The target is a glyoxalase-like domain-containing protein from Pseudomonadota.

Target sequence: MYKGFKALVFATVFFATLFSNATQSKDVKMSGPAQNGVLIYSSNLPHLAEFYEQLFGMRVTRETQDFISLDRDGFNLIIHVPPFDIPQDSFSPIKLFLSVENMEATREKAVNLGGKAFDGEWANPIFKVSNIADREGNHIQIREFKNPNKGL

Starting minibinder sequence: NNFSDNEKVGGLTIRDFKKYEYLGLLVEVIESLDWDKMTPELRKKLREHQKALEDALAEIRKKKGMPPSKELNKMVDFKELNKAIEEAI

Computed backbone of the complex, before any changes:
């Protein structure tokens, strides 16, 4: 006698959630890869994305099995699956990424300013990427776009 | 350079962790392309490359380790992926 009530309540909640998410996804289609923002590691992407959507009004722009991307007024947040379950005291789950005009010059200046430039450079037809650290050892991914979009 | 590169996070060196990040960034690059402007053949190629990247990311997570470059290059054809991205832009 009660299975119909539980099914109805579950269906109502599921239906409302679907409409909410679909409406948000339609309104936020960003062009090109994100240039500046923050990367956060999480093993439960939808759960963490919902926090930022509900608390800060961030909008989902892309969703895959490996990451969820959100935007608010040009600030980008990428919630990404980490390679393994990382103890918090051994790894910062939060990392900046910033676009730069010249990666080699930025790396050189970072070292001159008391930071570090890490080994590893990877490239694709849109940009190349490497990593630096600031004076306090906070890691920063830098992205040099081959066609910088100065009008955006 | 060696200071942070030699540190480990779980079973990965810092450099290998950053390589894992880059593989995920390639999925973002693929998702960011203008899919409406592509031919059906190019869409199929890019989805196959994306699947290969996603499988490689899952394998790294499963094994908690970065495969040697030879094995990674067998999983993902980075030259052909980059050609497909170039074609799409």
């Amino acid at each position: 006698m009660y299975k119909g009530f539980k099914a109805l309540v579950f269906a109502t909640v599921f239906f409302a959630t679907l409409f909410s998410n679909a409406t948000q996804s339609k309104d936020v289609k960003m062009s090109g890869p994100a240039q500046n923002g923050v990367l956060i590691y999480s093993s439960n992407l939808p759960h963490l994305a919902e926090f930022y959507e509900q608390l800060f009004g961030m909008r989902v722009t892309r969703e895959t099995q490996d990451f969820i991307s959100l935007d608010r007024d040009g600030f980008n947040l990428i919630i990404h699956v980490p390679p393994f379950d990382i103890p918090q005291d051994s790894f910062s789950p939060i990392k900046l990424f910033l676009s730069v005009e010249n990666m080699e010059a930025t790396r050189e200046k970072a070292v001159n300013l008391g930071g570090k430039a890490f080994d590893g450079e990877w490239a694709n037809p849109i940009f190349k990427v490497s990593n630096i650290a600031d004076r306090e050892g906070n890691h920063i991914q830098i992205r040099e776009f081959k066609n910088p979009n100065k009008g955006l | 350079n060696n200071f942070s590169d030699n540190e480990k996070v779980g079973g990965l060196t810092i450099r290998d962790f950053k390589k894992y990040e880059y593989l995920g960034l390639l999925v973002e690059v693929i998702e960011s392309l203008d899919w409406d402007k592509m031919t059906p053949e190019l869409r199929k190629k890019l989805r196959e490359h994306q699947k290969a990247l996603e499988d490689a990311l899952a394998e790294i997570r499963k094994k908690k380790g970065m495969p040697p470059s030879k094995e990674l290059n067998k999983m993902v054809d980075f030259k052909e992926l980059n050609k497909a991205i170039e074609e799409a832009i």

All structures and changes in binding described here are a computational model's predictions, not experimental observations.

The first mutant changed Leu26 to Pro in the binder's first helix, where the leucine rested against the target's Asn124. The edit was predicted to be strongly deleterious, and the starting design remained the parent. The model could not place the mutant on the target with confidence. Proline lacks the backbone NH that a helix needs for hydrogen bonding, so it probably distorted the helix that supplied most of the interface.

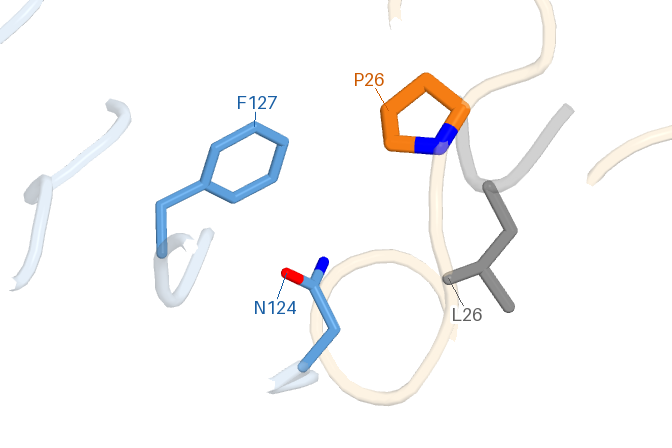
Leu26 to Pro, overlaid on the parent's pose near target Asn124 and Phe127, with the old side chain in gray, the new one in orange and target residues in blue. Each close-up shows one of several predicted models, with close polar atoms joined by dashes; the discussion ignores those that don't recur across predictions.

On the same helix, Tyr22 was changed to Leu. The tyrosine lay against the target's Trp122 and Val129 and hydrogen-bonded to Asn124 and the backbone of Ala123. Predicted affinity was lower, and the edit was dropped. Leucine kept the nonpolar contacts but could form neither hydrogen bond, and binder Lys18 lost touch with target Phe118 and Trp122. New contacts from binder Phe3 and Ile14 did not compensate, which suggested that this site needed the tyrosine's hydroxyl as well as its bulk.

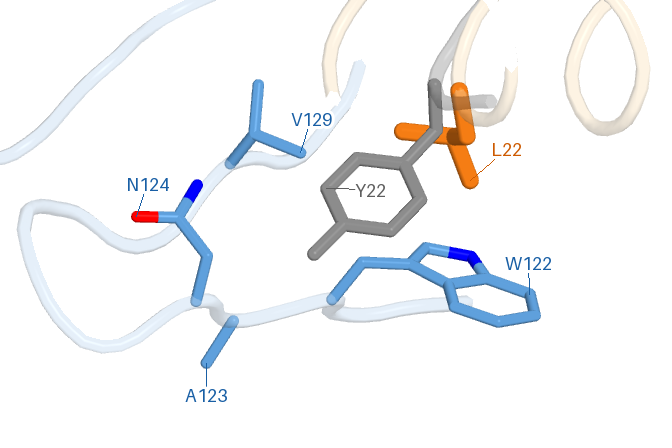
Tyr22 to Leu, with target Trp122, Ala123, Asn124 and Val129.

The next mutant combined Phe17 to Gly with Glu54 to Met. Phe17, on the first helix, nestled among the target's Tyr41, Pro83, Phe84, Ile86 and Phe91. Glu54, on the second, touched target Gln65 and sat near the like-charged Asp66. The pair came out far behind in the prediction and was discarded. No reliable bound structure emerged. Glycine would be expected to empty the hydrophobic pocket and loosen the helix, although its effect could not be separated from that of the methionine.

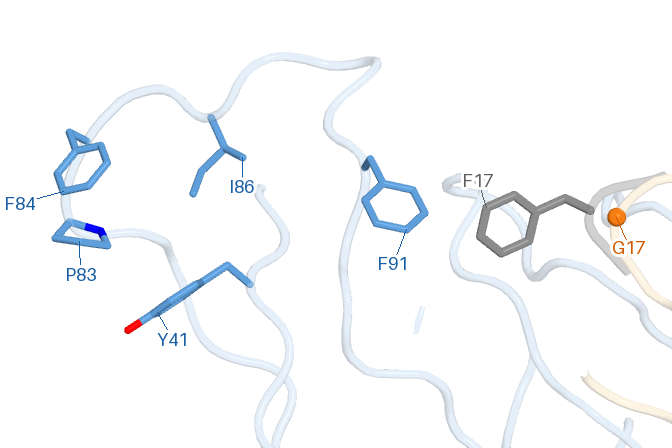
Phe17 to Gly, with target Tyr41, Pro83, Phe84, Ile86 and Phe91.

Asn2 to His and Gly10 to Leu were made together in the binder's N-terminal loop. Asn2 had no consistent partner on the target, and Gly10 only grazed its Phe84. Predicted affinity fell sharply, so the parent stayed. The mutant's position on the target was uncertain, leaving no contacts to explain the loss. Glycine can adopt backbone angles that leucine cannot, so a change in loop shape was one possibility.

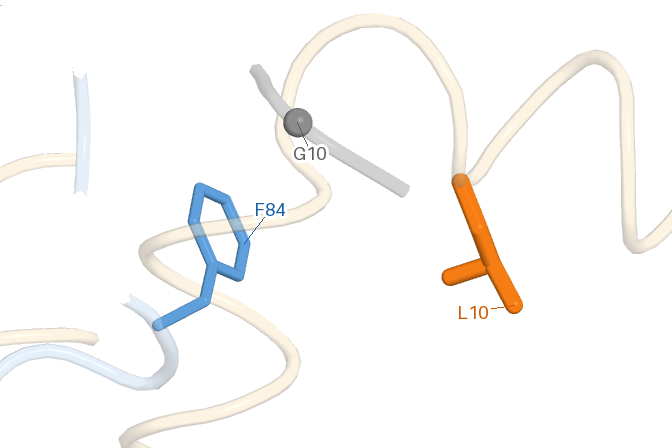
Gly10 to Leu, overlaid on the parent's pose near target Phe84.

Leu25 to Ser altered a residue of the first helix that pressed against Phe127, Val129 and Arg143 on the target's strands. This edit was predicted to be beneficial, and the mutant became the parent. Serine retained only the contact with Phe127, so added contact could not account for the gain. The leucine may have been crowded here, or a small polar group may have been a better neighbor for the charged Arg143.

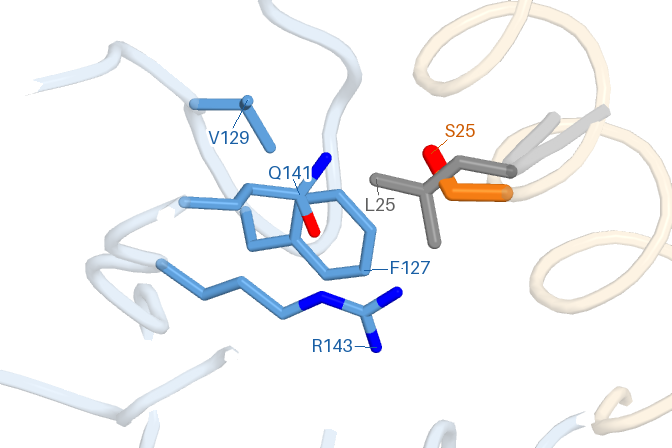
Leu25 to Ser, with target Phe127, Val129, Gln141 and Arg143.

In the Ser25 parent, Arg15 was changed to Pro. It sat near the start of the first helix and by then only brushed the target's Trp122. The mutant came out behind in the prediction and was set aside. Proline brushed Trp122 in much the same way, so the contacts gave no explanation. Its rigid ring may have constrained the backbone where the loop entered the helix.

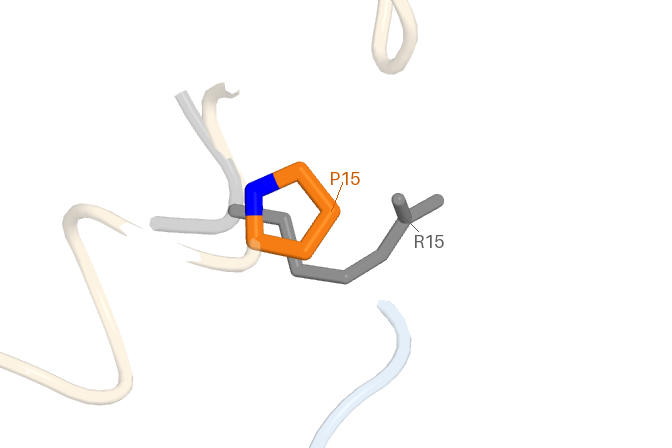
Arg15 to Pro, with no target residue near enough to be drawn.

Lys18 to Ser was paired with Leu26 to His, both on the first helix. The lysine stretched along the target's Phe118, Trp122 and Asn131, while the leucine touched its Asn124. Together the edits were predicted to be highly deleterious, and neither was kept. Ser18 still met Trp122 and hydrogen-bonded to Asn131 but no longer reached Phe118. His26 stayed against Asn124, yet binder Tyr22 lost its hydrogen bond to that residue. Other contacts shifted too, with binder Ile14 reaching target Phe118 and His139 and binder Phe17 leaving target Ile86. Losing the lysine's long aliphatic chain or disturbing Tyr22 could each have contributed.

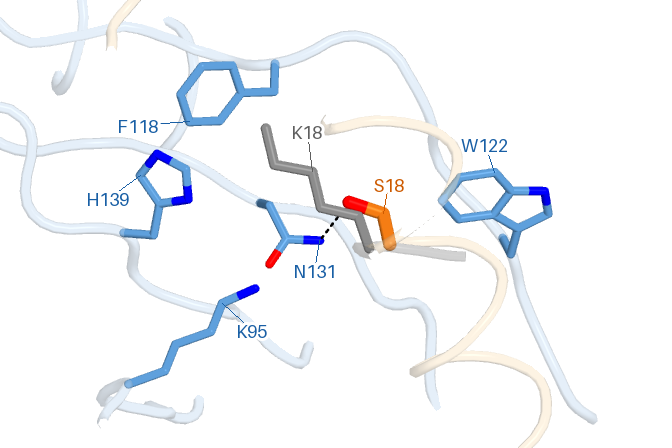
Lys18 to Ser, with target Lys95, Phe118, Trp122, Asn131 and His139.

Glu21 to Arg reversed a charge on the first helix. The glutamate lay against the target's Tyr41 and Lys95, forming a hydrogen bond with the former and a salt bridge with the latter. Predicted affinity was much lower, and the parent was retained. Arginine lost these interactions and instead touched target Gln141, close to the positive Arg143. Binder Ser25 gained a hydrogen bond to Arg143, while binder Phe17 lost contact with target Ile86. The likely cause was the exchange of a complementary charge for a repulsive one in a basic part of the target.

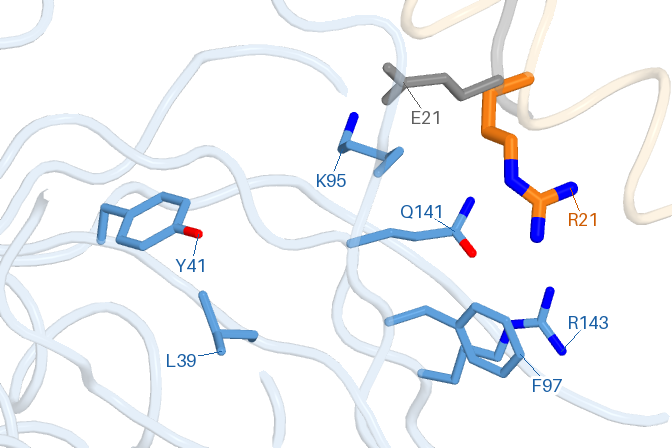
Glu21 to Arg, with target Leu39, Tyr41, Lys95, Phe97, Gln141 and Arg143.

Another mutant carried Gly10 to Met and Tyr22 to Met. The loop glycine lightly touched target Phe84, and the tyrosine still contacted target Trp122 and Val129 and hydrogen-bonded to Ala123 and Asn124. The prediction put this mutant far behind, and it was not carried forward. Met10 reached the target's Phe84 and Pro87, while binder Lys64 lost contact with Phe84. Met22 kept only Trp122. Like leucine before it, methionine could not replace the tyrosine's hydrogen bonds, though replacing the glycine may also have been costly.

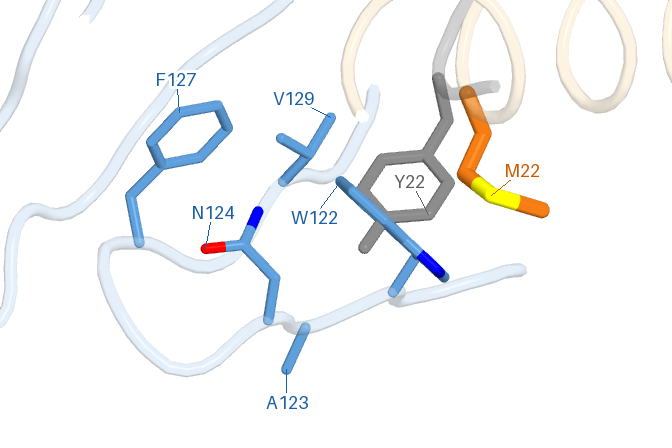
Tyr22 to Met, with target Trp122, Ala123, Asn124, Phe127 and Val129.

Phe3 to Met was then tried with Phe17 to His. Phe3, in the N-terminal loop, skimmed the target's Phe118 and His139, whereas Phe17 occupied the pocket of Tyr41, Pro83, Phe84, Ile86 and Phe91. A large drop in affinity was predicted, and both edits were dropped. Met3 had no lasting contact with the target. His17 reached only Phe84 and Phe91, and binder Glu21 sat less closely against target Tyr41. A polar ring in a mostly hydrophobic pocket was a plausible cause, but neither edit was tested alone.

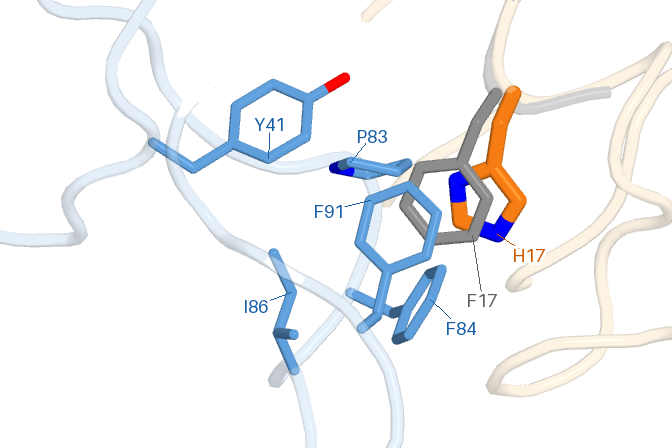
Phe17 to His, with target Tyr41, Pro83, Phe84, Ile86 and Phe91.

Arg15 to Lys and Lys19 to Gln changed positions a turn apart on the first helix. Both old residues met the target's Trp122, the arginine only marginally. The mutant came out ahead in the prediction and became the parent, with Ser25 retained. Lys15 lay along target Asp119, Gly120 and Trp122, and Gln19 preserved the contact with Trp122. The backbone of binder Phe3 gained a hydrogen bond to target Lys116, while binder Asp5 left target Phe118. A closer fit of Lys15 to this loop, near the acidic Asp119, may have helped, but the gain could only be assigned to the pair.

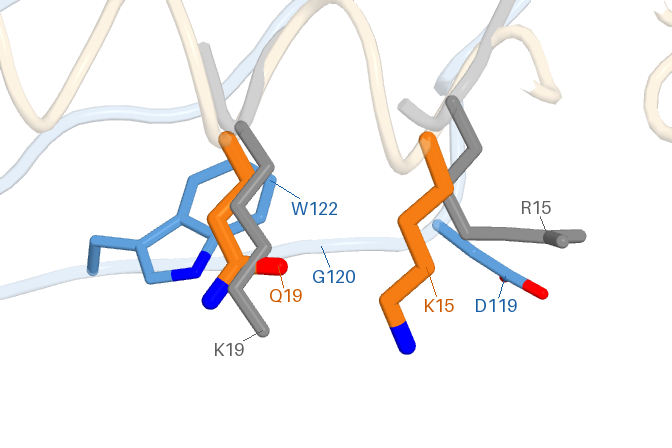
Arg15 to Lys and Lys19 to Gln, with target Asp119, Gly120 and Trp122.

In this parent, Ser25, which touched the target's Phe127, was changed to Gln. The edit was predicted to be deleterious, so serine stayed. Glutamine formed a hydrogen bond with target Gln141 but gave up Phe127. Since both leucine and glutamine fared worse than serine, small size probably mattered more here than polarity alone.

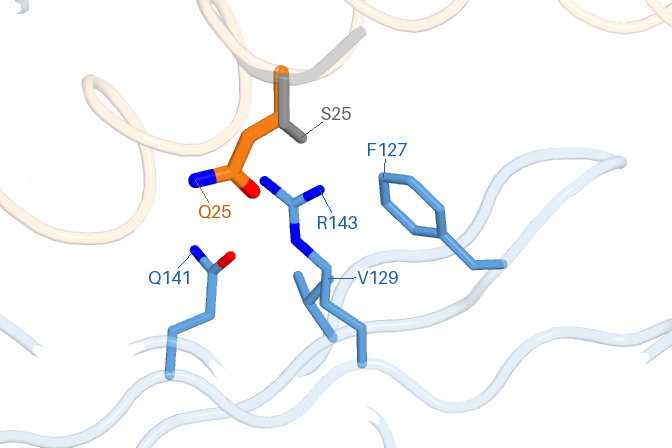
Ser25 to Gln, with target Phe127, Val129, Gln141 and Arg143.

Asn2 to His was next made by itself, at a loop position still without a stable target contact. It was predicted to be neutral, and the parent was unchanged. Histidine found no steady partner either, although binder Phe3 picked up target Phe91. This pointed to Gly10 to Leu as the likelier source of the earlier pair's loss, with the caveat that the parents differed.

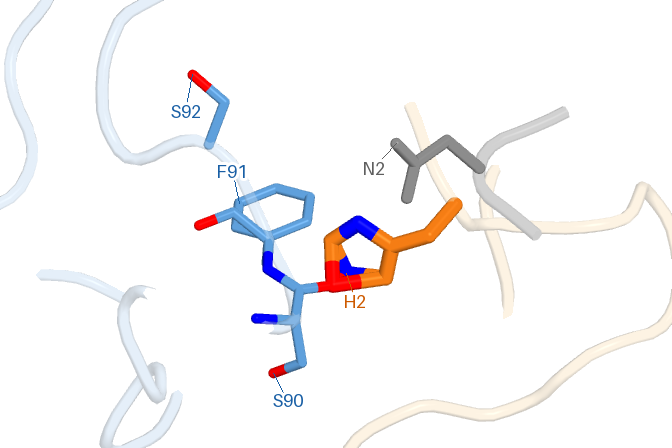
Asn2 to His, with target Ser90, Phe91 and Ser92.

Leu12 to Met was combined with Phe17 to Met. Leu12, in the N-terminal loop, leaned on the target's Pro83 and Phe84, beside the pocket holding Phe17. Predicted affinity was about the same, and the edits were not adopted. Met12 kept the leucine's contacts, Met17 touched only Phe84 and Phe91, and binder Phe3 again reached Phe91. His17 had made the same reduced contacts in a mutant that fared far worse. Hydrophobic character may therefore have mattered more than filling the whole pocket, although every edit at position 17 came with a companion.

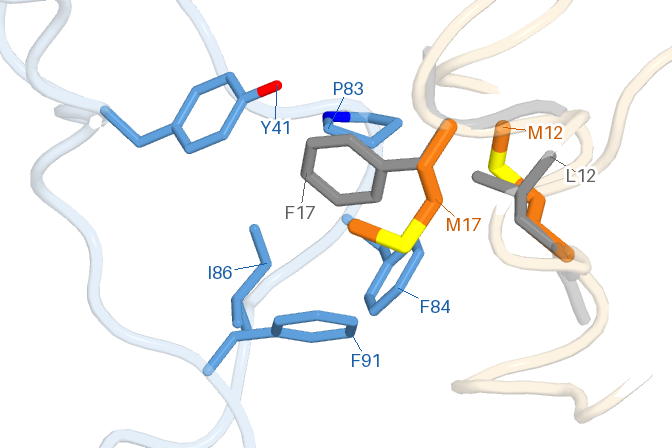
Phe17 to Met and Leu12 to Met, with target Tyr41, Pro83, Phe84, Ile86 and Phe91.

Arg61 to Leu altered the second helix, where the arginine formed a salt bridge with the target's Asp66 and lay across Val81 and Pro83. This mutant came out far behind in the prediction and was discarded. Leucine touched only Pro83, and binder Ser25 lost contact with target Phe127. The missing salt bridge was the likely cause, perhaps compounded by leaving the binder's Glu54 near Asp66 without a balancing positive charge.

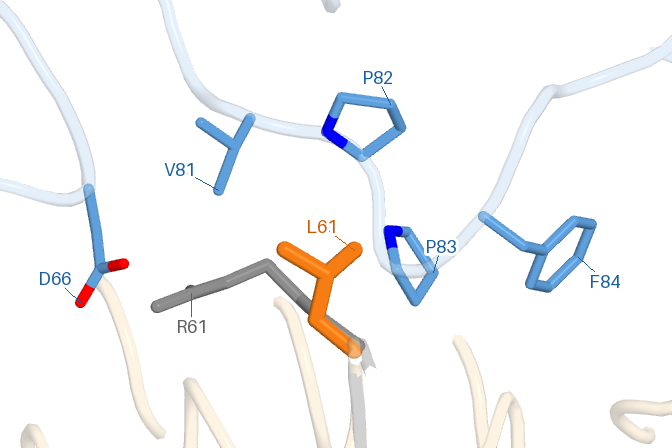
Arg61 to Leu, with target Asp66, Val81, Pro82, Pro83 and Phe84.

The best design overall carried Arg15 to Lys, Lys19 to Gln and Leu25 to Ser. Its interface was modelled with confidence, and its predicted affinity was much higher than that of the starting design.

Final sequence: NNFSDNEKVGGLTIKDFKQYEYLGSLVEVIESLDWDKMTPELRKKLREHQKALEDALAEIRKKKGMPPSKELNKMVDFKELNKAIEEAI

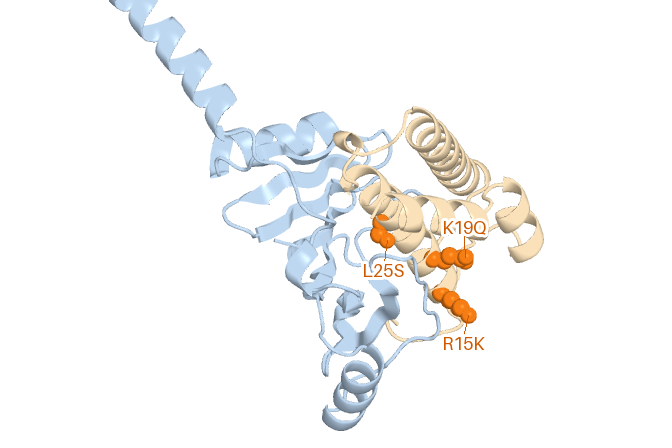
The final complex, with the target in pale blue, the binder in pale orange and the side chains that differ from the start as orange spheres.

For this target, the predictions favored an intact first helix with a hydrophobic residue at position 17, either Phe or possibly Met, facing target Phe84 and Phe91. They favored Glu21 for the target's Tyr41 and Lys95, Tyr22 for its Trp122, Ala123 and Asn124, and a small residue at position 25 beside its Phe127. Lys15 and Gln19 were preferred as a pair along the target's Trp122 loop, and Arg61 on the second helix complemented target Asp66. Binder Gly10 and Lys18 looked worth keeping, though the evidence came only from paired edits. The final model also relied on untested contacts, including binder Tyr20 with the backbone of target Val81, binder Glu28 with target Arg143, and the fourth helix with target Pro125 and Ile126. The predictions disfavored proline in the first helix, a positive charge at position 21, larger side chains at position 25, and nonpolar replacements that removed the hydrogen bonds of Tyr22 or the salt bridge of Arg61.